# Designing a nanobody against a YdhG-like protein

The target was a YdhG-like domain-containing protein from the Terrabacteria group.

Target sequence: METFEEFLETIENPDHREQTKKVLDWVSESYPELGQRIGWNQPMFTHHGTFILAFSTSKKHLAVSPEKAGIDYFADEIRKAGHDHSKMLVRFPWGKPVDYELLGKMIEFNIKDKAECTTFWRK

Starting nanobody, numbered sequentially along the chain: QLQLVESGGGLVQAGGSLRLSCTASGSAFRMGWFRQGPGKEREFVAVITISTGYSYYVDSVKGRFTISRDNAKNTLYLQMNSLKSEDTAVYYCAAYQETRIGPQKYWGKGTRVTVSS

Computed backbone of the complex, before any changes:
């Protein structure tokens, strides 16, 4: 798998595919400074060769990962918004709105926090 | 519905300067400049996040162009110095706004910049 289009084609439910495409397009258009790649069969956004944000899907949700540090930094905001999350992921159930404000905050936090990062992952 | 009004384009000699303006009818979370040169696709030039002032530039304009804003006037600026013939393009203001129905992207009609040798 080499492209976001190929990733989208793996999503069987057409409503889930369209919602995922809208979110990926939103990141691409709002943050044109980010690079794009596939890693672990997931769409990833990068900045100067470092990981910024990745998306994955399941039957129940669209998931986003800003690395553990991004989850930790925004933990209170994620909880107050009522989003389901893990150490590495925030989950947006299908049929409910995606929290684009949180996405933007996570992206901008990582861009700033990783400005001097020389590796793909933190540490 | 967010409206964007651009101004400041014109004809300028290589090495010269221009300042573009874009006045928005309301607030946005990010604003930026794109350009489309003759026979080319529209390309990113510069972007700014309104709440933080974080900005980013395409490599070809870094050090020559400066994006800035006046939040009281809802006006975005692009100061373009040391202009080159390859900077000839229609420059478009873009803005991203959160709305009740989701995020929306808006474009201005563009302002033409011609850099003559």
């Amino acid at each position: 798998m080499e492209t976001f289009e190929e990733f989208l084609e793996t999503i069987e439910n057409p409503d889930h595919r369209e919602q995922t495409k809208k979110v990926l397009d939103w990141v691409s258009e709002s943050y044109p400074e980010l690079g794009q790649r596939i890693g672990w069969n997931q769409p990833m956004f990068t900045h100067h060769g470092t990981f910024i944000l990745a998306f994955s899907t399941s039957k129940k949700h669209l998931a986003v990962s800003p690395e553990k540090a991004g989850i930790d930094y925004f933990a209170d905001e994620i909880r107050k918004a009522g989003h389901d999350h893990s150490k590495m992921l925030v989950r947006f159930p299908w049929g409910k709105p995606v929290d684009y404000e949180l996405l933007g905050k996570m992206i901008e936090f990582n861009i700033k926090d990783k400005a001097e990062c020389t590796t793909f992952w933190r540490k | 519905q967010l409206q964007l009004v651009e101004s400041g384009g014109g004809l300028v000699q290589a090495g010269g300067s221009l300042r573009l303006s874009c006045t928005a009818s309301g607030s946005a979370f990010r604003m930026g400049w794109f350009r489309q040169g003759p026979g080319k696709e529209r390309e990113f030039v510069a972007v700014i996040t309104i709440s933080t002032g974080y900005s980013y530039y395409v490599d070809s304009v870094k050090g020559r162009f400066t994006i800035s804003r006046d939040n009281a006037k809802n006006t975005l600026y692009l100061q373009m110095n040391s202009l080159k013939s390859e900077d000839t393009a229609v420059y478009y203001c873009a803005a991203y706004q959160e709305t009740r129905i989701g995020p929306q992207k808006y474009w201005g009609k563009g302002t033409r910049v011609t850099v003559s040798s």

All structures and changes in binding described here were predicted by computer, and none was measured in the lab.

## Aromatic side chains facing target Trp26, His48 and Ile111

In trial 1, changing phenylalanine 29 to aspartate and tyrosine 54 to alanine in the binder was predicted to weaken binding. Phe29 had rested against target Trp26 and Tyr54 against target Ile111, and the variant could not be placed reliably on the target. A charge beside the tryptophan was plausibly costly, although this pair could not separate the two effects. The starting design remained the template, the best design so far and the basis for the next trial.

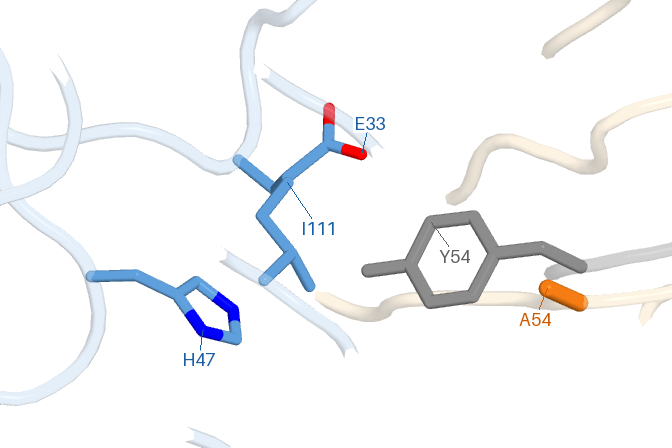
Binder tyrosine 54 to alanine near target Glu33, His47 and Ile111, with the old side chain gray, the new one orange and target residues blue. The close-ups each come from a single predicted structure, whose polar contacts are dashed; the text goes by what most predictions agree on, which may be fewer bonds.

In trial 2, tyrosine 56 to phenylalanine with tyrosine 96 to isoleucine likely left complex formation about the same, according to the prediction. Phe56 still lay against target Glu33, His47 and His48, but lacked the hydroxyl to hydrogen bond with His48. Ile96 touched only target Ser30 and lost a hydrogen bond to the target's Glu29 backbone. Binder Lys105 gained such a bond, perhaps compensating. The template was kept.

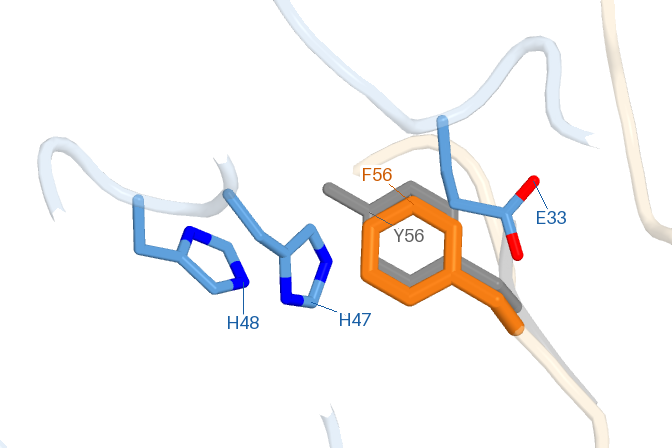
Binder tyrosine 56 to phenylalanine, with target Glu33, His47 and His48.

Trial 3 changed phenylalanine 29 to proline and valine 47 to leucine. Relative to the template, predicted affinity was lowered, and the pair was dropped. Val47 had only grazed target Glu33, whereas Phe29 had supplied a ring against target Trp26. No dependable pose emerged, but a second setback involving Phe29 suggested that this ring mattered.

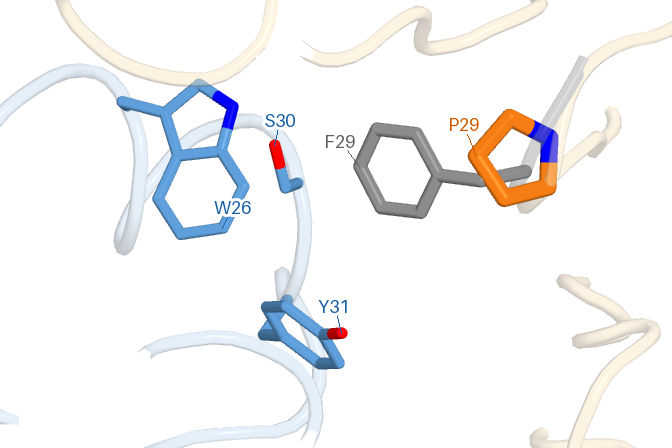
Binder phenylalanine 29 to proline, overlaid on the earlier pose beside target Trp26, Ser30 and Tyr31.

## Around target Glu29, Ser30 and Glu33

In trial 4, threonine 99 to tyrosine and lysine 105 to arginine strengthened predicted binding. Thr99 had made no stable contact, while Tyr99 reached target Tyr100. Arg105 lay against target Glu29 as the lysine had, and added a salt bridge, for which its flat guanidinium group is well suited. Binder Phe34 also met target Pro32. Either substitution could have driven the gain, and both entered the template.

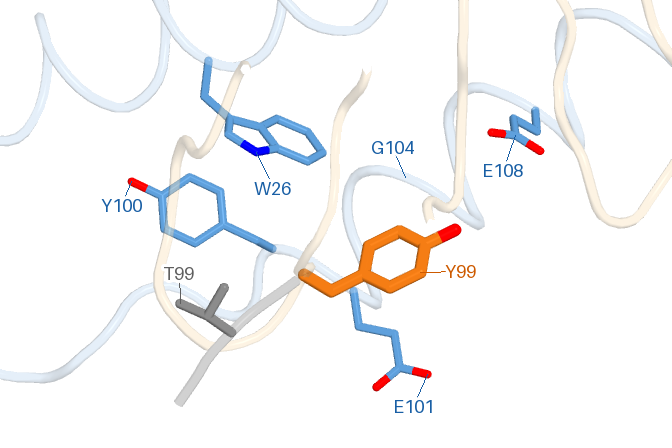
Binder threonine 99 to tyrosine near target Trp26, Tyr100 and Glu101, with the old binder overlaid on the new pose.

In trial 5, arginine 30 to lysine, tyrosine 56 to leucine and tyrosine 96 to glutamine were expected to disfavor complex formation strongly. Arg30 had bonded to the target's Ser30 backbone, leaned on its Tyr31 and formed a salt bridge with its Glu33. Lysine keeps the charge but offers fewer hydrogen bonding directions. The rings that had covered target Glu29, Ser30, Glu33, His47 and His48 were also gone. With no trustworthy pose, the cause stayed unresolved, and the template stood.

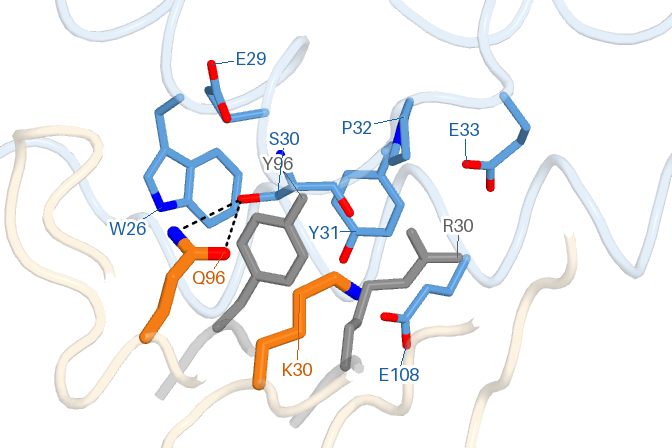
Binder arginine 30 to lysine and tyrosine 96 to glutamine, with target Glu29, Ser30, Tyr31 and Glu33.

Trial 6 changed arginine 30 to glycine and tyrosine 96 to proline. Predicted affinity fell far below that of the template, which was retained. The variant's placement was uncertain. Neither new side chain could donate the old hydrogen bonds to the target backbone at Glu29 and Ser30, and both residues might have disturbed the binder's own backbone.

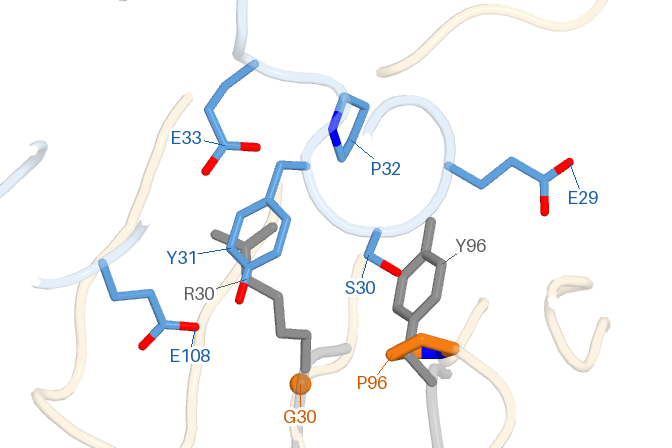
Binder tyrosine 96 to proline and arginine 30 to glycine, overlaid on the earlier pose near target Glu29, Ser30 and Glu33.

In trial 7, threonine 49 to histidine and arginine 105 to phenylalanine greatly weakened predicted binding, and neither was kept. Thr49 had sat against target Glu108, where a ring might have been too bulky, and phenylalanine could not replace the salt bridge to target Glu29. No reliable complex was available to check either idea.

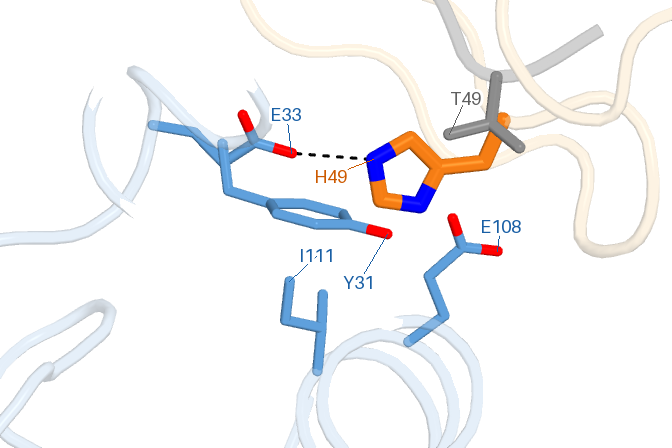
Binder threonine 49 to histidine, with target Tyr31, Glu33, Glu108 and Ile111.

## The loop facing target Trp26 and Tyr100

In trial 8, isoleucine 101 to glycine with proline 103 to asparagine likely favored complex formation, as modelled, and became the template. Ile101 had lacked a steady partner, and Gly101 merely brushed target Trp26 and Tyr100. Asn103 lost the proline's contact with target Trp26. These contacts did not explain the gain, though the loop may have become more adaptable.

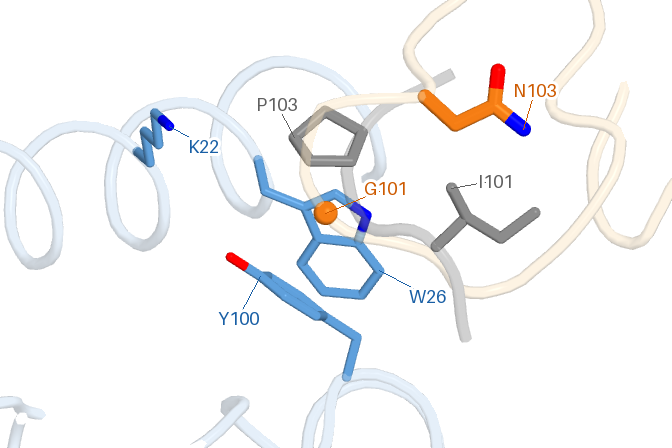
Binder proline 103 to asparagine and isoleucine 101 to glycine, with target Lys22, Trp26 and Tyr100.

Trial 9 combined glutamate 98 to isoleucine, glycine 102 to tyrosine and asparagine 103 to alanine. Relative to the template, predicted affinity was raised, and all three were carried forward. None of the old residues had held a lasting contact. Now Ile98 nestled against target Trp26, Tyr100 and Glu101, Ala103 met the same two rings, and Tyr102 skimmed target Tyr100. Nonpolar side chains probably suited this aromatic patch better than polar ones. Binder Arg105 also regained its salt bridge to target Glu29, which had lapsed, while binder Phe34 left target Pro32.

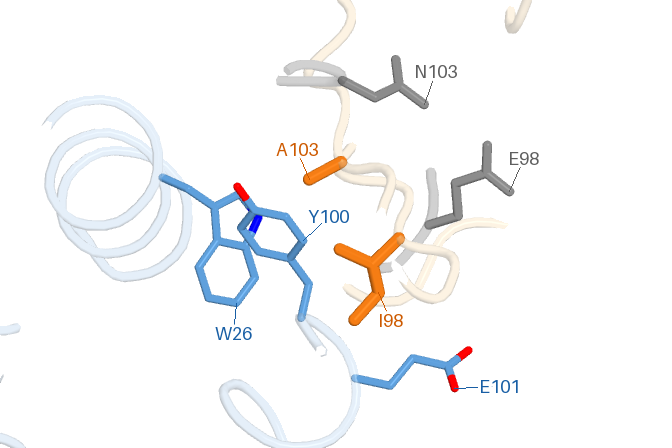
Binder glutamate 98 to isoleucine and asparagine 103 to alanine, with target Trp26, Tyr100 and Glu101.

In trial 10, isoleucine 98 to valine, tyrosine 99 to tryptophan and arginine 100 to lysine left predicted binding much as it was. Val98 kept all three of isoleucine's partners, suggesting that a smaller branched side chain sufficed. Trp99 lightly touched target Tyr100 and Glu101, and Lys100 met target Asp99, where their predecessors had made no steady contact. The template did not change.

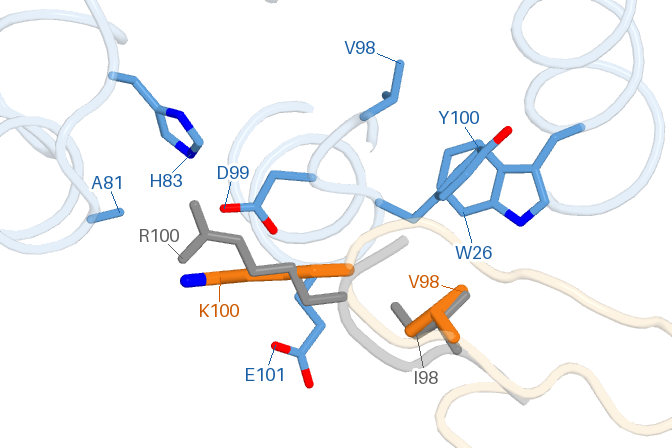
Binder isoleucine 98 to valine and arginine 100 to lysine, with target Trp26, Asp99, Tyr100 and Glu101.

In trial 11, isoleucine 98 to glutamine, alanine 103 to tryptophan and arginine 105 to glycine were predicted to disfavor complex formation sharply, and were discarded. Trp103 kept alanine's partners, but Gln98 scarcely reached target Tyr100 and Gly105 lost target Glu29. Giving up nonpolar packing and a salt bridge together probably outweighed new contacts made by binder Val47, Tyr54 and Tyr56.

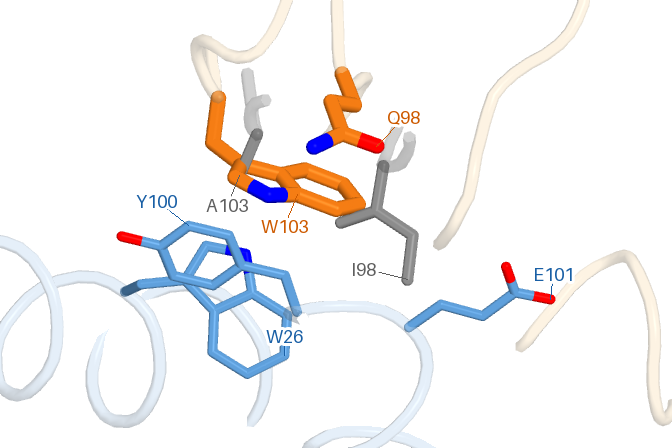
Binder alanine 103 to tryptophan and isoleucine 98 to glutamine, with target Trp26, Tyr100 and Glu101.

## Target Ile111, Lys112 and Ser30

Trial 12 changed tyrosine 54 to histidine and tyrosine 56 to arginine. Predicted affinity was lowered, so the template stayed. Position 54 shifted from target Ile111 to Lys112, while Arg56 retained target Glu33 and His47 and added Ile111. Arginine formed no salt bridge with that glutamate, so it may have brought a poorly compensated charge to the interface.

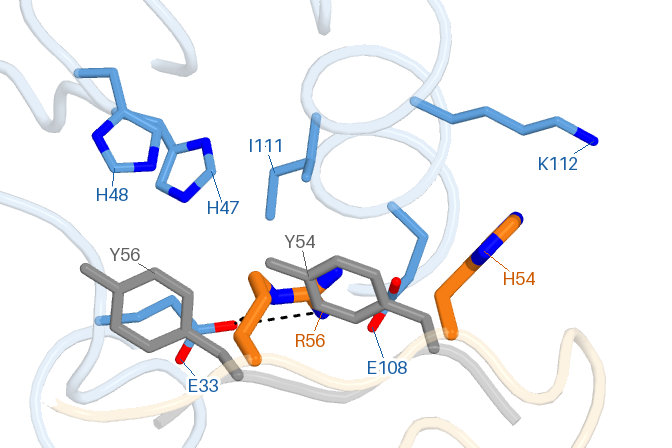
Binder tyrosine 56 to arginine and tyrosine 54 to histidine, with target Glu33, His47, Ile111 and Lys112.

In trial 13, threonine 52 to aspartate and tyrosine 96 to histidine strengthened predicted binding, and both joined the template. Thr52 had hardly reached target Glu108, whereas Asp52 formed a salt bridge with target Lys112. His96 still covered target Glu29 and Ser30, trading the hydrogen bond to the Glu29 backbone for one to Ser30. Binder Arg100 gained contact with target Ala81, and binder Thr49 lost its hold on target Glu108. Either new polar pairing could have accounted for the improvement.

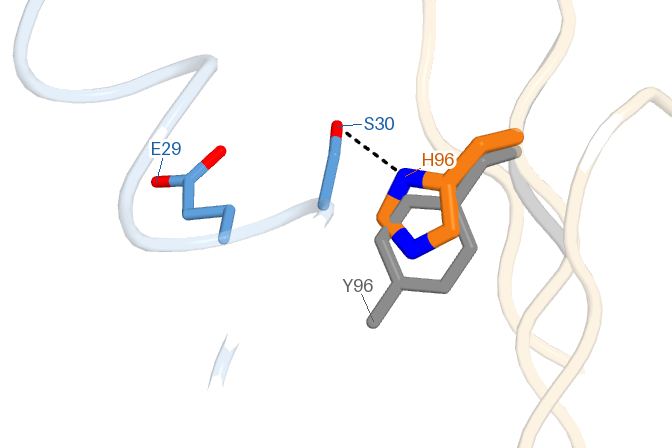
Binder tyrosine 96 to histidine, with target Glu29 and Ser30.

In trial 14, histidine 96 to phenylalanine with tyrosine 99 to asparagine likely disfavored complex formation, by the prediction, and was set aside. Phe96 preserved the packing but could not hydrogen bond to target Ser30. Asn99 settled against target Glu101 and lost a faint contact with target Tyr100. The missing bond may have mattered, although nonpolar Ile96 had been tolerated in trial 2, when another residue supplied a bond nearby.

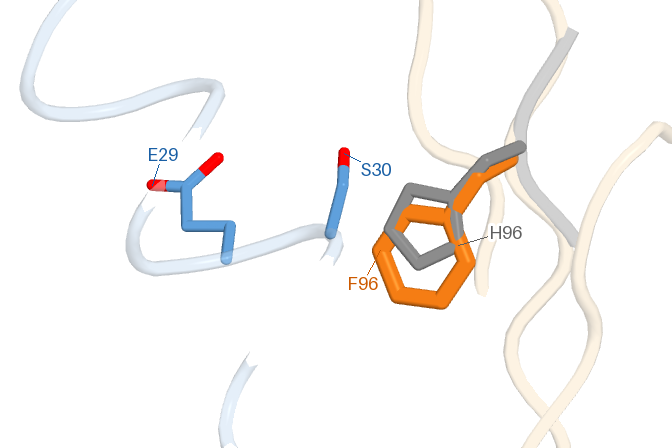
Binder histidine 96 to phenylalanine, with target Glu29 and Ser30.

## Around target Ala81, Val98 and His47

Trial 15 changed tyrosine 54 to arginine and arginine 100 to tyrosine. Relative to the template, predicted affinity was lowered, and neither was adopted. Arg54 exchanged target Ile111 for contact with Lys112 and a salt bridge to Glu108. The binder's new tyrosine, however, lost Arg100's hydrogen bond to the target's Ala81 backbone and its packing with Ala81 and Asp99. A backbone hydrogen bond between binder Gly101 and target Val98 also vanished. These losses seemed to outweigh the added salt bridge.

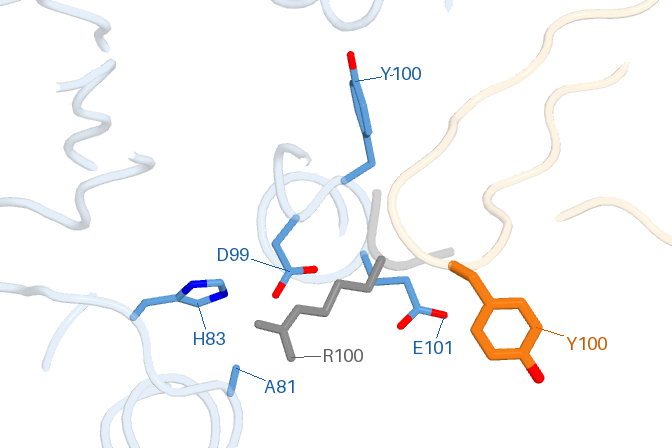
Binder arginine 100 to tyrosine, with target Ala81, His83 and Asp99.

In trial 16, tyrosine 56 to asparagine, glycine 101 to alanine and arginine 105 to alanine weakened predicted binding, leaving the template in place. Asn56 hydrogen bonded to target Glu33 but no longer reached His47 or His48. Ala101 touched target Pro97 instead of bonding to Val98, Ala105 lost the salt bridge to target Glu29, and binder Arg100 left target Asp99. Extra packing by binder Phe44, Val47 and Tyr54 apparently did not compensate.

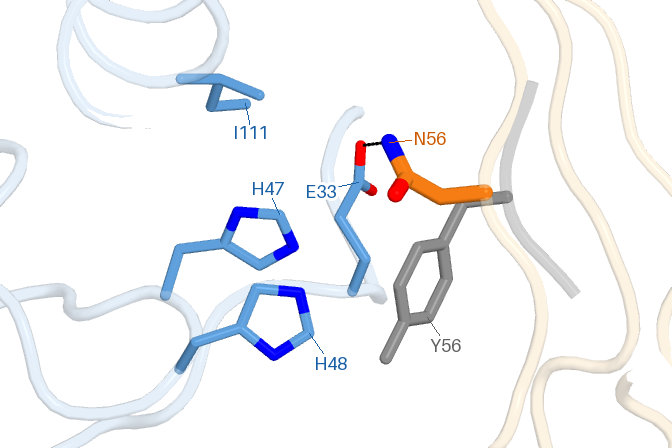
Binder tyrosine 56 to asparagine, with target Glu33, His47, His48 and Ile111.

In trial 17, tyrosine 54 to alanine with glutamine 104 to lysine was expected to leave complex formation essentially unaffected, and the template was kept. Position 104 had no stable partner before or after. Ala54 only grazed target Lys112, but binder Tyr56 took over target Ile111 and binder Phe44 reached target Glu33, perhaps offsetting contacts lost by binder Arg100 and Gly101. Tolerance of alanine here pointed to Asp29 as the likelier problem in trial 1, though the templates differed.

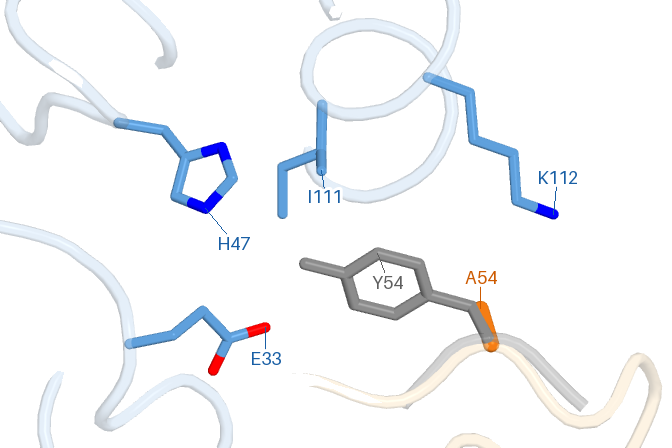
Binder tyrosine 54 to alanine, with target Glu33, His47, Ile111 and Lys112.

## The interface as a whole

The best design came from trial 13 and included the surviving substitutions of trials 4, 8 and 9. Its predicted binding was far better than that of the starting nanobody, with moderate confidence in the modelled interface.

Final sequence: QLQLVESGGGLVQAGGSLRLSCTASGSAFRMGWFRQGPGKEREFVAVITISDGYSYYVDSVKGRFTISRDNAKNTLYLQMNSLKSEDTAVYYCAAHQIYRGYAQRYWGKGTRVTVSS

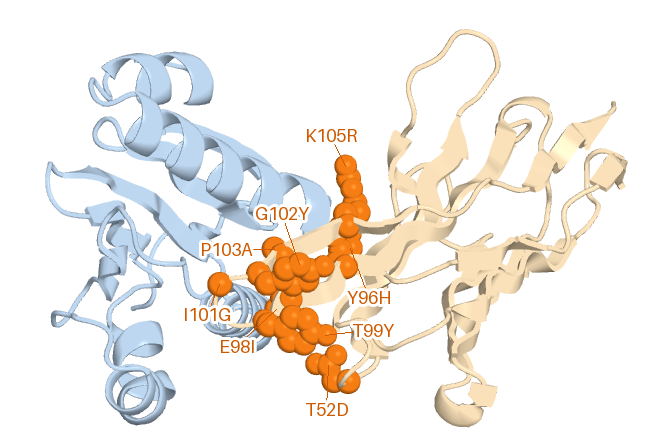
The final complex, with the target pale blue, the binder pale orange and side chains that differ from the start as orange spheres.

The predictions favored nonpolar cover for target Trp26 and Tyr100, supplied by the binder's Phe29, a branched isoleucine or valine at 98, and Ala103. They also favored complementary charges, with binder Arg30 facing target Glu33 and Glu108, Arg105 facing target Glu29, and Asp52 facing target Lys112. An aromatic ring at binder position 56 suited target His47 and His48, and a hydrogen bonding ring at 96 suited target Glu29 and Ser30. Binder Arg100 and Gly101 held the target backbone at Ala81 and Val98, while the ring at binder position 54 appeared more dispensable.

The predictions disfavored designs that replaced Phe29 or Arg30, removed the positive charge at 105 or the ring at 56, or returned a polar side chain to 98. Because every trial combined substitutions, these preferences were inferred from patterns across trials and were not established for any residue alone.